# Redesigning a minibinder for a Mesorhizobium winged helix regulator

The target is a winged helix-turn-helix transcriptional regulator from an unclassified Mesorhizobium.

Target sequence: MLPCRICGRSTVVALAEEDRSEKLPSYAASAAGLLAAMGNEKRLLSLFIMAKGEIRVRDLAFRVGLSQPALSQHLVMLRKFDLVAKRRERNTTFYSCTDRALKLIQLLERWVENDMLSDLNP

Starting binder: NKLIEAAEKAVSNEPDYEIVGKREYSGDGMFEFTLRSKESGREIAVVANTETNQLGFAIEDDDDEYVFVKIDSDNLEEQIERALRRFLELIEQ

Co-folded model of the target and the binder:
Amino acid sequence: MLPCRICGRSTVVALAEEDRSEKLPSYAASAAGLLAAMGNEKRLLSLFIMAKGEIRVRDLAFRVGLSQPALSQHLVMLRKFDLVAKRRERNTTFYSCTDRALKLIQLLERWVENDMLSDLNP
Amino acid sequence: NKLIEAAEKAVSNEPDYEIVGKREYSGDGMFEFTLRSKESGREIAVVANTETNQLGFAIEDDDDEYVFVKIDSDNLEEQIERALRRFLELIEQ
């Protein structure tokens, strides 16, 4: 049985060919992966730092308290979800936030602020 | 953790390198070994990541020499030993 876009699924697939309904499981898995990639304090701190400007990988490692090898493990995770961009100049590697990461960071900041406001007594 | 234990055994068994540092990043699920070549004094890092079940290999002071190997659950020590030897062969000229 092939995907409904290309044909080859069972006859029940005709009902599942509704424009984008069969893609919901894939969308949910992707979103869960993205949230998991952001669900680490060092990865979030790294994103906040990179949101303020491009930074050398060495300087980022120092600021977040990691060795470069340990930071690289986090950066691979962030790159997998298109949250950071890598640029190499000679023997120096730079990282910056993607537009996607900037938008997500802004959303997170607003949620935290709203949560803090709701904790205040009226 | 089985990955970290297997990694430690594998790096300890490498005859041409000695462990000169260990560092745990418990909040990140990572454990890092620093190895030094007995012959050249070159230092490499081996990072076991329990969040991703991956090993990372790097030459110290080199931004771009970082190799990732995904490790499955079977024969962890042997897989890590093979991955380490492969990395060492690539960097030893």
């Amino acid at each position: 049985m092939l995907p409904c876009r290309i044909c080859g699924r069972s006859t029940v697939v005709a009902l599942a060919e509704e424009d984008r309904s069969e893609k919901l499981p894939s969308y949910a898995a992707s979103a869960a992966g993205l949230l998991a990639a952001m669900g680490n304090e060092k990865r979030l701190l790294s994103l906040f730092i990179m949101a303020k400007g491009e930074i050398r990988v060495r300087d980022l490692a120092f600021r977040v308290g990691l060795s470069q090898p340990a930071l690289s493990q986090h950066l691979v995770m962030l790159r997998k979800f298109d949250l950071v961009a890598k640029r190499r100049e000679r023997n120096t590697t730079f990282y910056s936030c993607t537009d996607r990461a900037l938008k997500l960071i802004q959303l997170l900041e607003r949620w935290v602020e709203n949560d803090m406001l709701s904790d205040l007594n009226p | 953790n089985k990955l970290i234990e297997a990694a430690e055994k594998a790096v300890s068994n490498e005859p041409d390198y000695e462990i000169v540092g260990k560092r745990e990043y418990s909040g990140d699920g990572m454990f890092e070994f620093t190895l030094r070549s007995k012959e050249s004094g070159r230092e490499i890092a081996v990072v076991a990541n329990t969040e991703t079940n991956q090993l990372g290999f790097a030459i110290e002071d080199d931004d771009d020499e970082y190799v990732f190997v995904k490790i499955d659950s079977d024969n962890l020590e042997e897989q890590i030993e093979r991955a380490l030897r492969r990395f060492l062969e690539l960097i030893e000229q």

Every structure and binding change here is a computational prediction, unconfirmed by measurement.

## The binder's loops and sheet

Does a mutant with N to L at position 49, D to Y at 64 and F to G at 68 gain or lose affinity?

Prediction: It loses a great deal. In the starting design, our first template, N49 and F68 meet target Q73, while D64 forms a salt bridge with target R88. The substitutions remove a polar group, a charge and a ring, and no reliable pose emerges.

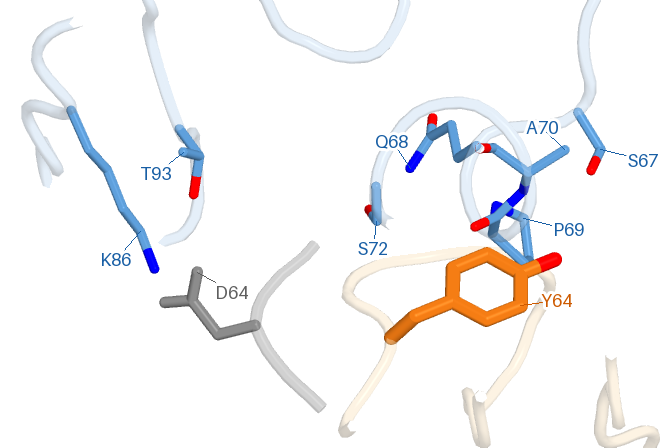
D to Y at 64, overlaid on the template's pose near target Q68, P69 and S72, with the old side chain gray, the new orange and target residues blue. Here and below, any dashes link polar atoms that lie close in one sampled model; some don't hold up in repeat predictions, and the text doesn't count them.

Would G to S at position 27, D to E at 28 and F to Y at 31 disrupt binding?

Prediction: No, binding looks about the same. E28 keeps the loop's acidic group and its hydrogen bonds to target N40 and H74, while S27 and Y31 make no lasting contact. Binder R23 and Y25 each lose a hydrogen bond. The template stays.

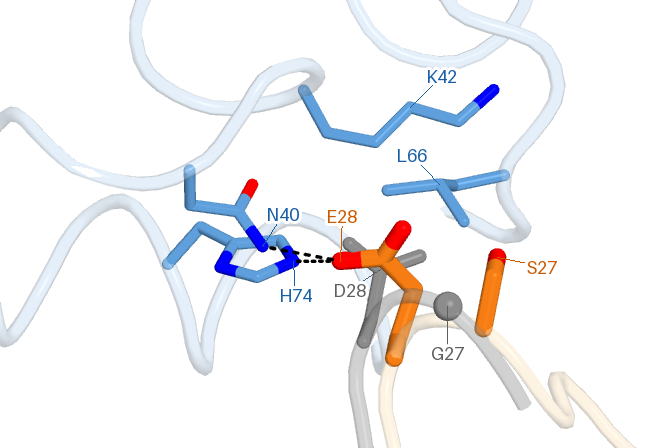
D to E at 28 and G to S at 27, beside target N40, K42 and H74.

Could D to M at position 28, L to F at 55 and D to H at 63 cost the binder some grip?

Prediction: Yes, it loosens sharply. L55 only grazes the target, but D28 hydrogen-bonds to target N40 and H74, and D63 to Q68 and the T93 backbone. Losing both acidic groups may explain why the mutant finds no dependable pose.

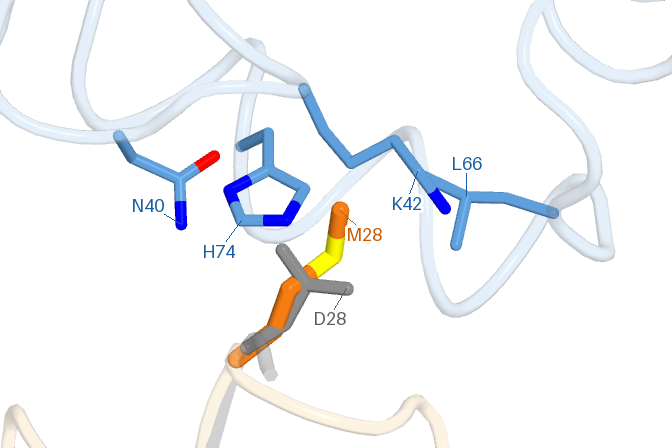
D to M at 28, overlaid on the template's pose near target N40 and H74.

Which binds more strongly, the template or a mutant with M to D at position 30, E to A at 32 and D to S at 63?

Prediction: The template, by far. Its M30, on strand 2, lies against target A70, Q73 and H74, and E32 hydrogen-bonds to S67. The mutant's placement is uncertain, but a short, charged aspartate probably replaces methionine's packing poorly, and alanine cannot make that bond.

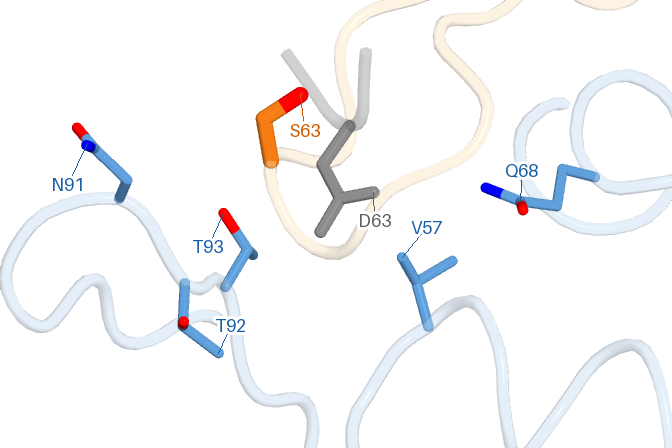
D to S at 63, near target V57, Q68 and T93.

## Around target Q73 and V76

Do E to L at position 51, D to N at 61 and F to Y at 68 help, hurt or do neither?

Prediction: They hurt badly. Leucine cannot keep E51's salt bridge to target R43, and tyrosine adds a hydroxyl to the ring resting on target Q73 and V76. D61 had little contact to lose. Without a credible pose, the cause remains open.

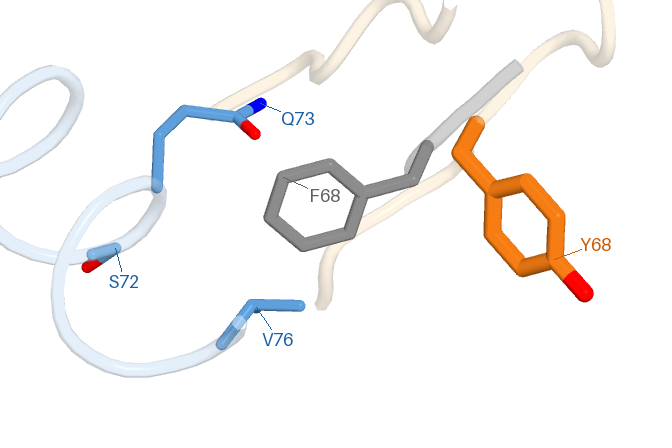
F to Y at 68, beside target S72, Q73 and V76.

Is affinity gained or lost with N to L at position 49, E to D at 51 and F to Y at 68?

Prediction: Much is lost, and the pose is unresolved. D51 keeps the charge on a shorter side chain, while L49 cannot replace asparagine's hydrogen bond to target Q73. L49 and Y68 have each appeared in two weakened mutants, but never alone.

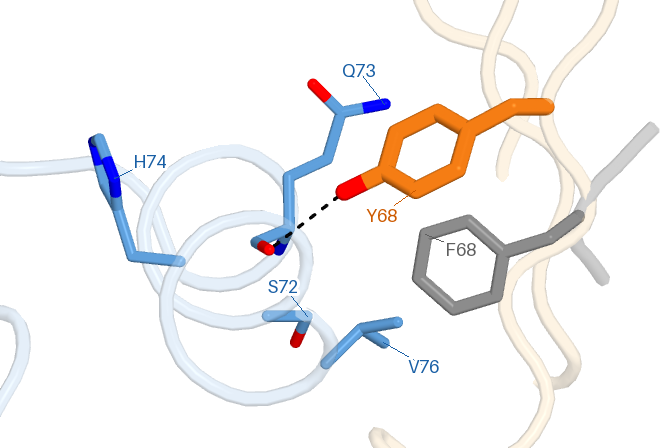
F to Y at 68, near target Q73, H74 and V76.

Would Y to L at position 25, D to S at 64 and Y to F at 66 disturb binding?

Prediction: Yes, severely. Y25, on strand 1, packs against target L66 and A70 and hydrogen-bonds to S67; leucine offers neither ring nor hydroxyl. S64 gives up the charge facing target R88, while F66 retains the ring that met P69 and S72. No convincing complex forms.

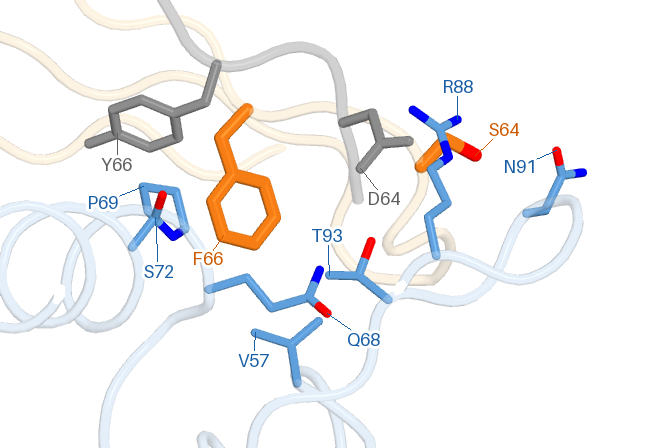
Y to F at 66 and D to S at 64, near target P69, S72 and R88.

Could V to T at position 47, E to D at 51 and Y to E at 66 weaken the grip?

Prediction: Yes, it loosens. Binder V47 and Y66 both rest on target P69, whose nonpolar ring probably suits them better than threonine or glutamate. The mutant's own pose is too uncertain to check this.

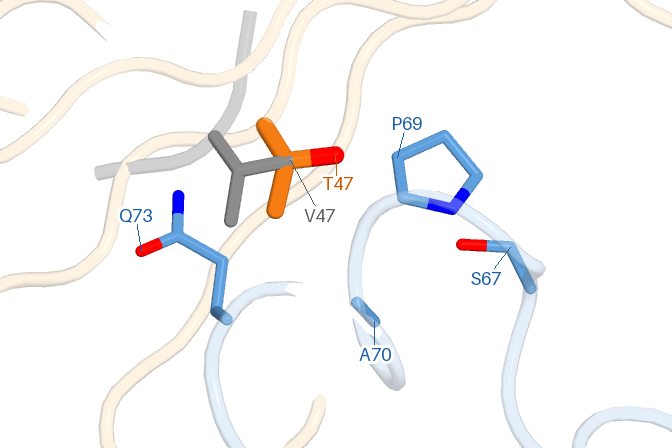
V to T at 47, beside target P69, A70 and Q73.

How does a mutant with N to D at position 49, E to Q at 51 and F to S at 68 rank against the template?

Prediction: The mutant appears stronger and becomes the template. S68 trades ring packing for a hydrogen bond to target Q73, D49 retains its bond there, and binder Q54 adds another. Binder Y66 now reaches target V76. This polar network may outweigh losing position 51's salt bridge to target R43, though no substitution is isolated.

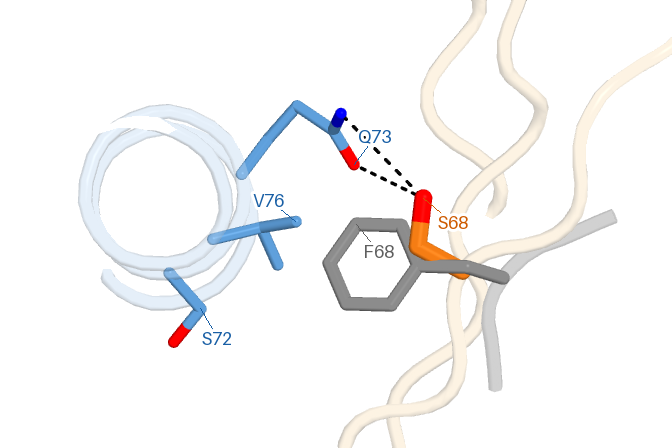
F to S at 68, beside target Q73 and V76.

## The faces meeting target H74 and P69

Are D to R at position 28, A to N at 58 and E to F at 60 helpful, harmful or neutral?

Prediction: Very harmful, with no trustworthy pose. Arginine reverses the charge of the residue bonding to target N40 and H74, close to positive K42. Positions 58 and 60 both border target P69, so their changes could also contribute.

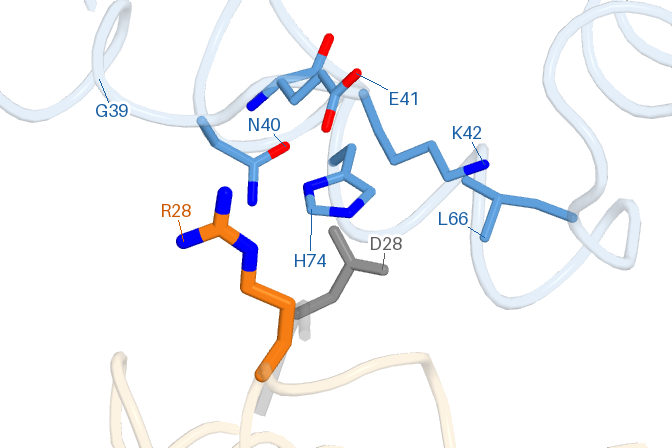
D to R at 28, overlaid on the template's pose near target N40, K42 and H74.

Does affinity rise or fall with Y to W at position 25, D to A at 28 and A to N at 45?

Prediction: It falls. W25 still covers target L66 and A70 but drops tyrosine's hydrogen bonds to S67, and A28 loses touch with N40 and H74. N45 keeps alanine's contact with target P69. The missing hydrogen bonds seem the likelier cost.

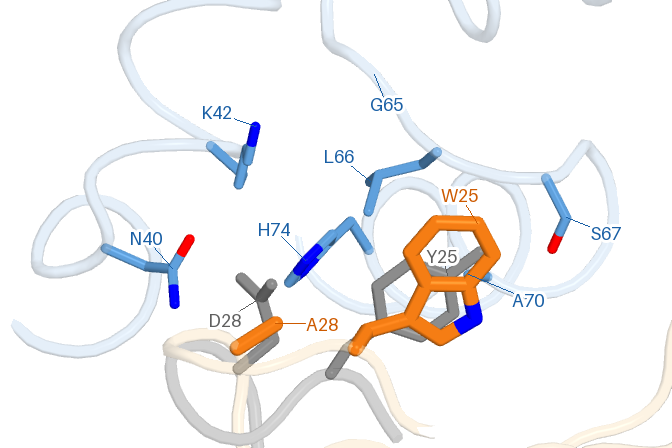
Y to W at 25 and D to A at 28, near target N40, S67 and H74.

Would A to M at position 45, Y to L at 66 and S to T at 68 disrupt binding?

Prediction: Yes, heavily. M45 still meets target P69, but L66 no longer reaches V76. Target Q73 loses hydrogen bonds from binder positions 49, 54, 66 and 68, suggesting that this network needs precise geometry.

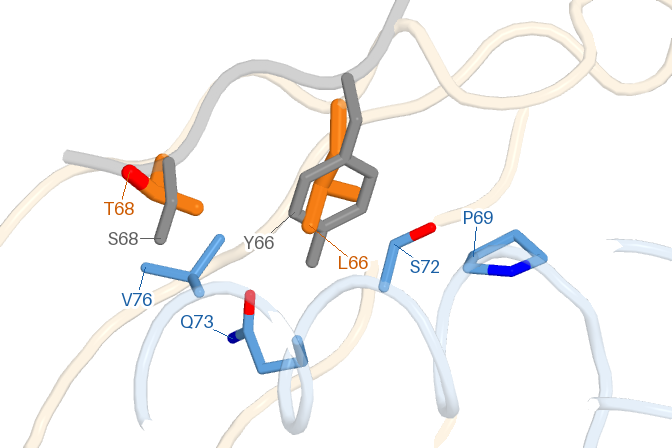
Y to L at 66 and S to T at 68, beside target Q73 and V76.

Could Y to T at position 25, D to S at 62 and D to Y at 64 loosen the binder's hold?

Prediction: Yes, greatly, and the binder shifts. T25 merely brushes target S67, and Y64 abandons the R88 salt bridge to lie against Q68, P69 and S72. S62 gains a backbone hydrogen bond to target N91, but binder D28 lets go of N40.

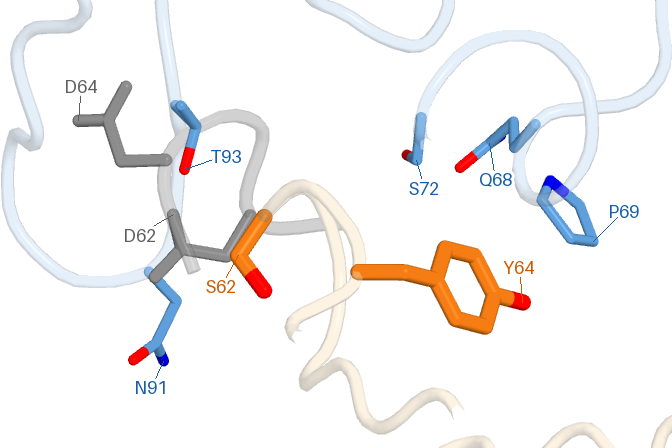
D to Y at 64 and D to S at 62, near target Q68, P69 and N91, with the template overlaid on the new pose.

Which holds on better, the template or a mutant with D to S at position 49, Q to W at 51 and Q to S at 54?

Prediction: The template. W51 adds packing against target R43 and M77, and S54 keeps a hydrogen bond to Q73. However, S49 loses its own bond to Q73, and binder D28 loses one to target H74. The added bulk apparently does not compensate.

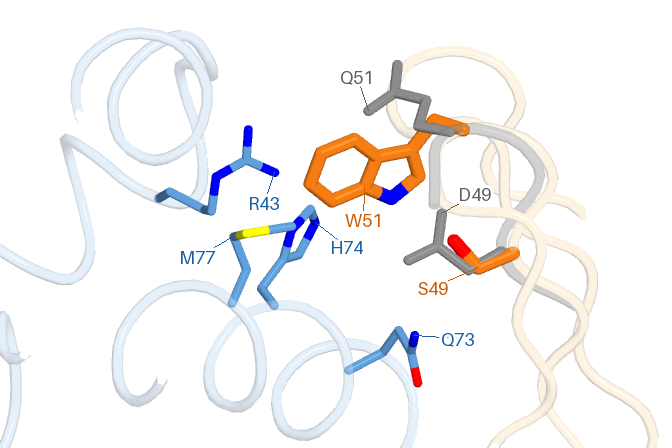
Q to W at 51 and D to S at 49, near target R43, Q73 and M77.

Do D to N at position 28, E to Y at 32 and V to T at 47 help, hurt or leave binding unchanged?

Prediction: They hurt a lot, leaving no clear pose. N28 keeps aspartate's shape without its charge, Y32 puts a large ring where glutamate bonded to target S67, and T47 brings a hydroxyl to the patch on P69. Any could be responsible.

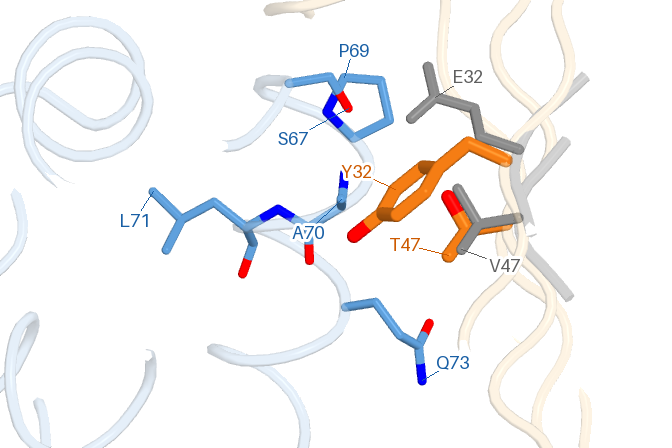
V to T at 47 and E to Y at 32, overlaid on the template's pose near target S67, P69 and Q73.

Is affinity gained or lost with D to S at position 28, E to L at 32 and D to E at 62?

Prediction: A large amount is lost, and the binder docks differently. S28's backbone bonds to target R63, L32 grazes R56 and D59, and E62 makes no steady contact. The original bonds from positions 28 and 32 to target N40, H74 and S67 may help set the orientation.

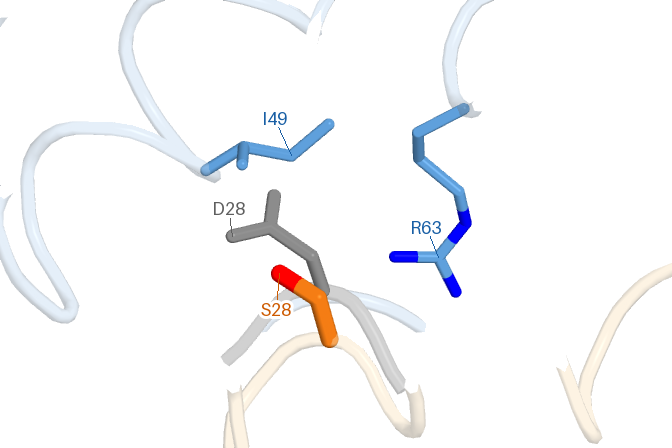
D to S at 28, near target I49 and R63, with the template overlaid on the new pose.

## The rim, from target M77 to R88

Would D to E at position 28, T to F at 52 and E to A at 89 disrupt binding?

Prediction: No, binding improves, and this mutant becomes the template. Where T52 hardly reached the target, F52 packs against A36, R43 and M77. E28 keeps its hydrogen bonds and also packs against target K42, while position 89 stays out of contact. The ring is a plausible source of the gain, since E28 appeared earlier in a neutral mutant.

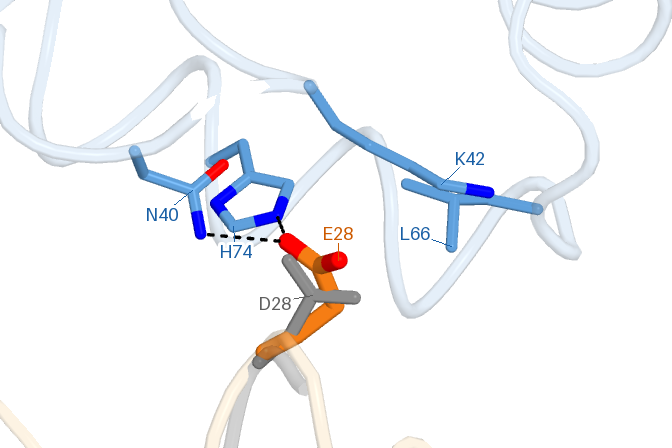
D to E at 28, beside target N40, K42 and H74.

Could M to S at position 30, Q to I at 51 and D to S at 63 cost some grip?

Prediction: Yes, a great deal. S30 loses all of methionine's packing on target A70, Q73 and H74, and I51 drops glutamine's hydrogen bond to R43. S63 exchanges a bond to target Q68 for backbone bonds to N91 and T93, apparently too little to compensate.

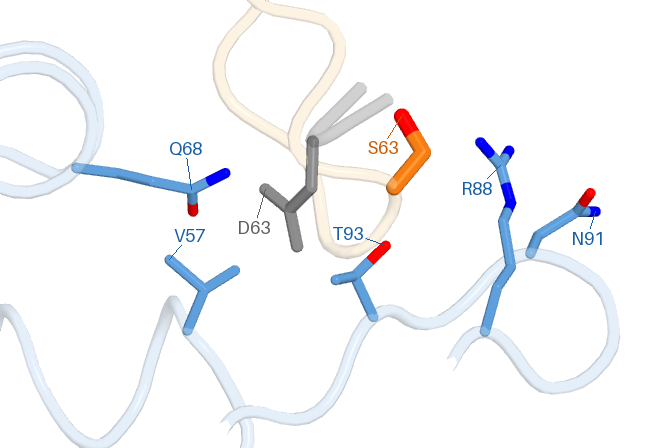
D to S at 63, near target Q68, N91 and T93.

How does a mutant with I to V at position 19, A to Q at 58 and E to L at 60 compare with the template?

Prediction: The mutant appears stronger and is carried forward. V19 makes no steady contact, Q58 packs on target P69 as alanine did, and L60 just reaches it. These small changes hardly explain the gain. The neighboring loop may matter more, as binder D63 gains a salt bridge to target R88 and D64 a backbone bond to N91.

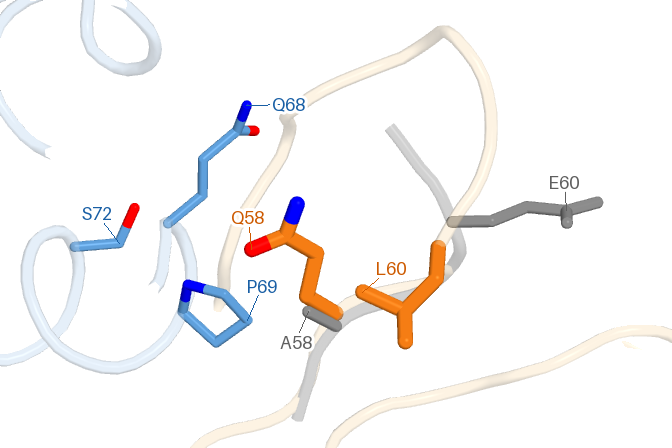
A to Q at 58 and E to L at 60, near target Q68 and P69, with the template overlaid on the new pose.

## What this target wants

That last mutant is the best overall, predicted to bind far better than the start, with a confidently modelled interface. It carries V19, E28, D49, Q51, F52, Q58, L60, S68 and A89.

Final binder: NKLIEAAEKAVSNEPDYEVVGKREYSGEGMFEFTLRSKESGREIAVVADTQFNQLGFQILDDDDEYVSVKIDSDNLEEQIERALRRFLALIEQ

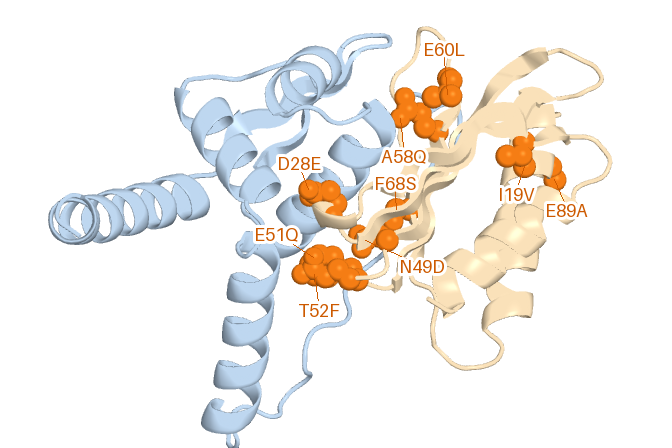
The final complex, with the target pale blue, the binder pale orange and side chains that differ from the start as orange spheres.

The predictions favor a binder sheet laid across the target helix bearing P69, A70 and Q73. Binder M30, A45 and V47 supply nonpolar packing, Y25 and Y66 combine rings with hydrogen bonds, and E32 bonds to target S67. Target Q73 appears to suit polar partners, here binder D49, Y66 and S68.

At the edges, the models favor an acid at binder position 28 for target N40 and H74, and polar Q51 beside aromatic F52 for target R43 and M77. Acidic binder residues at 61 and 63 to 65 complement target R5 and R88.

The predictions argue against removing the acid at 28 or 63, shrinking M30, replacing either tyrosine, or putting leucine at 49. Because substitutions always came in groups, these are patterns rather than verdicts on single residues.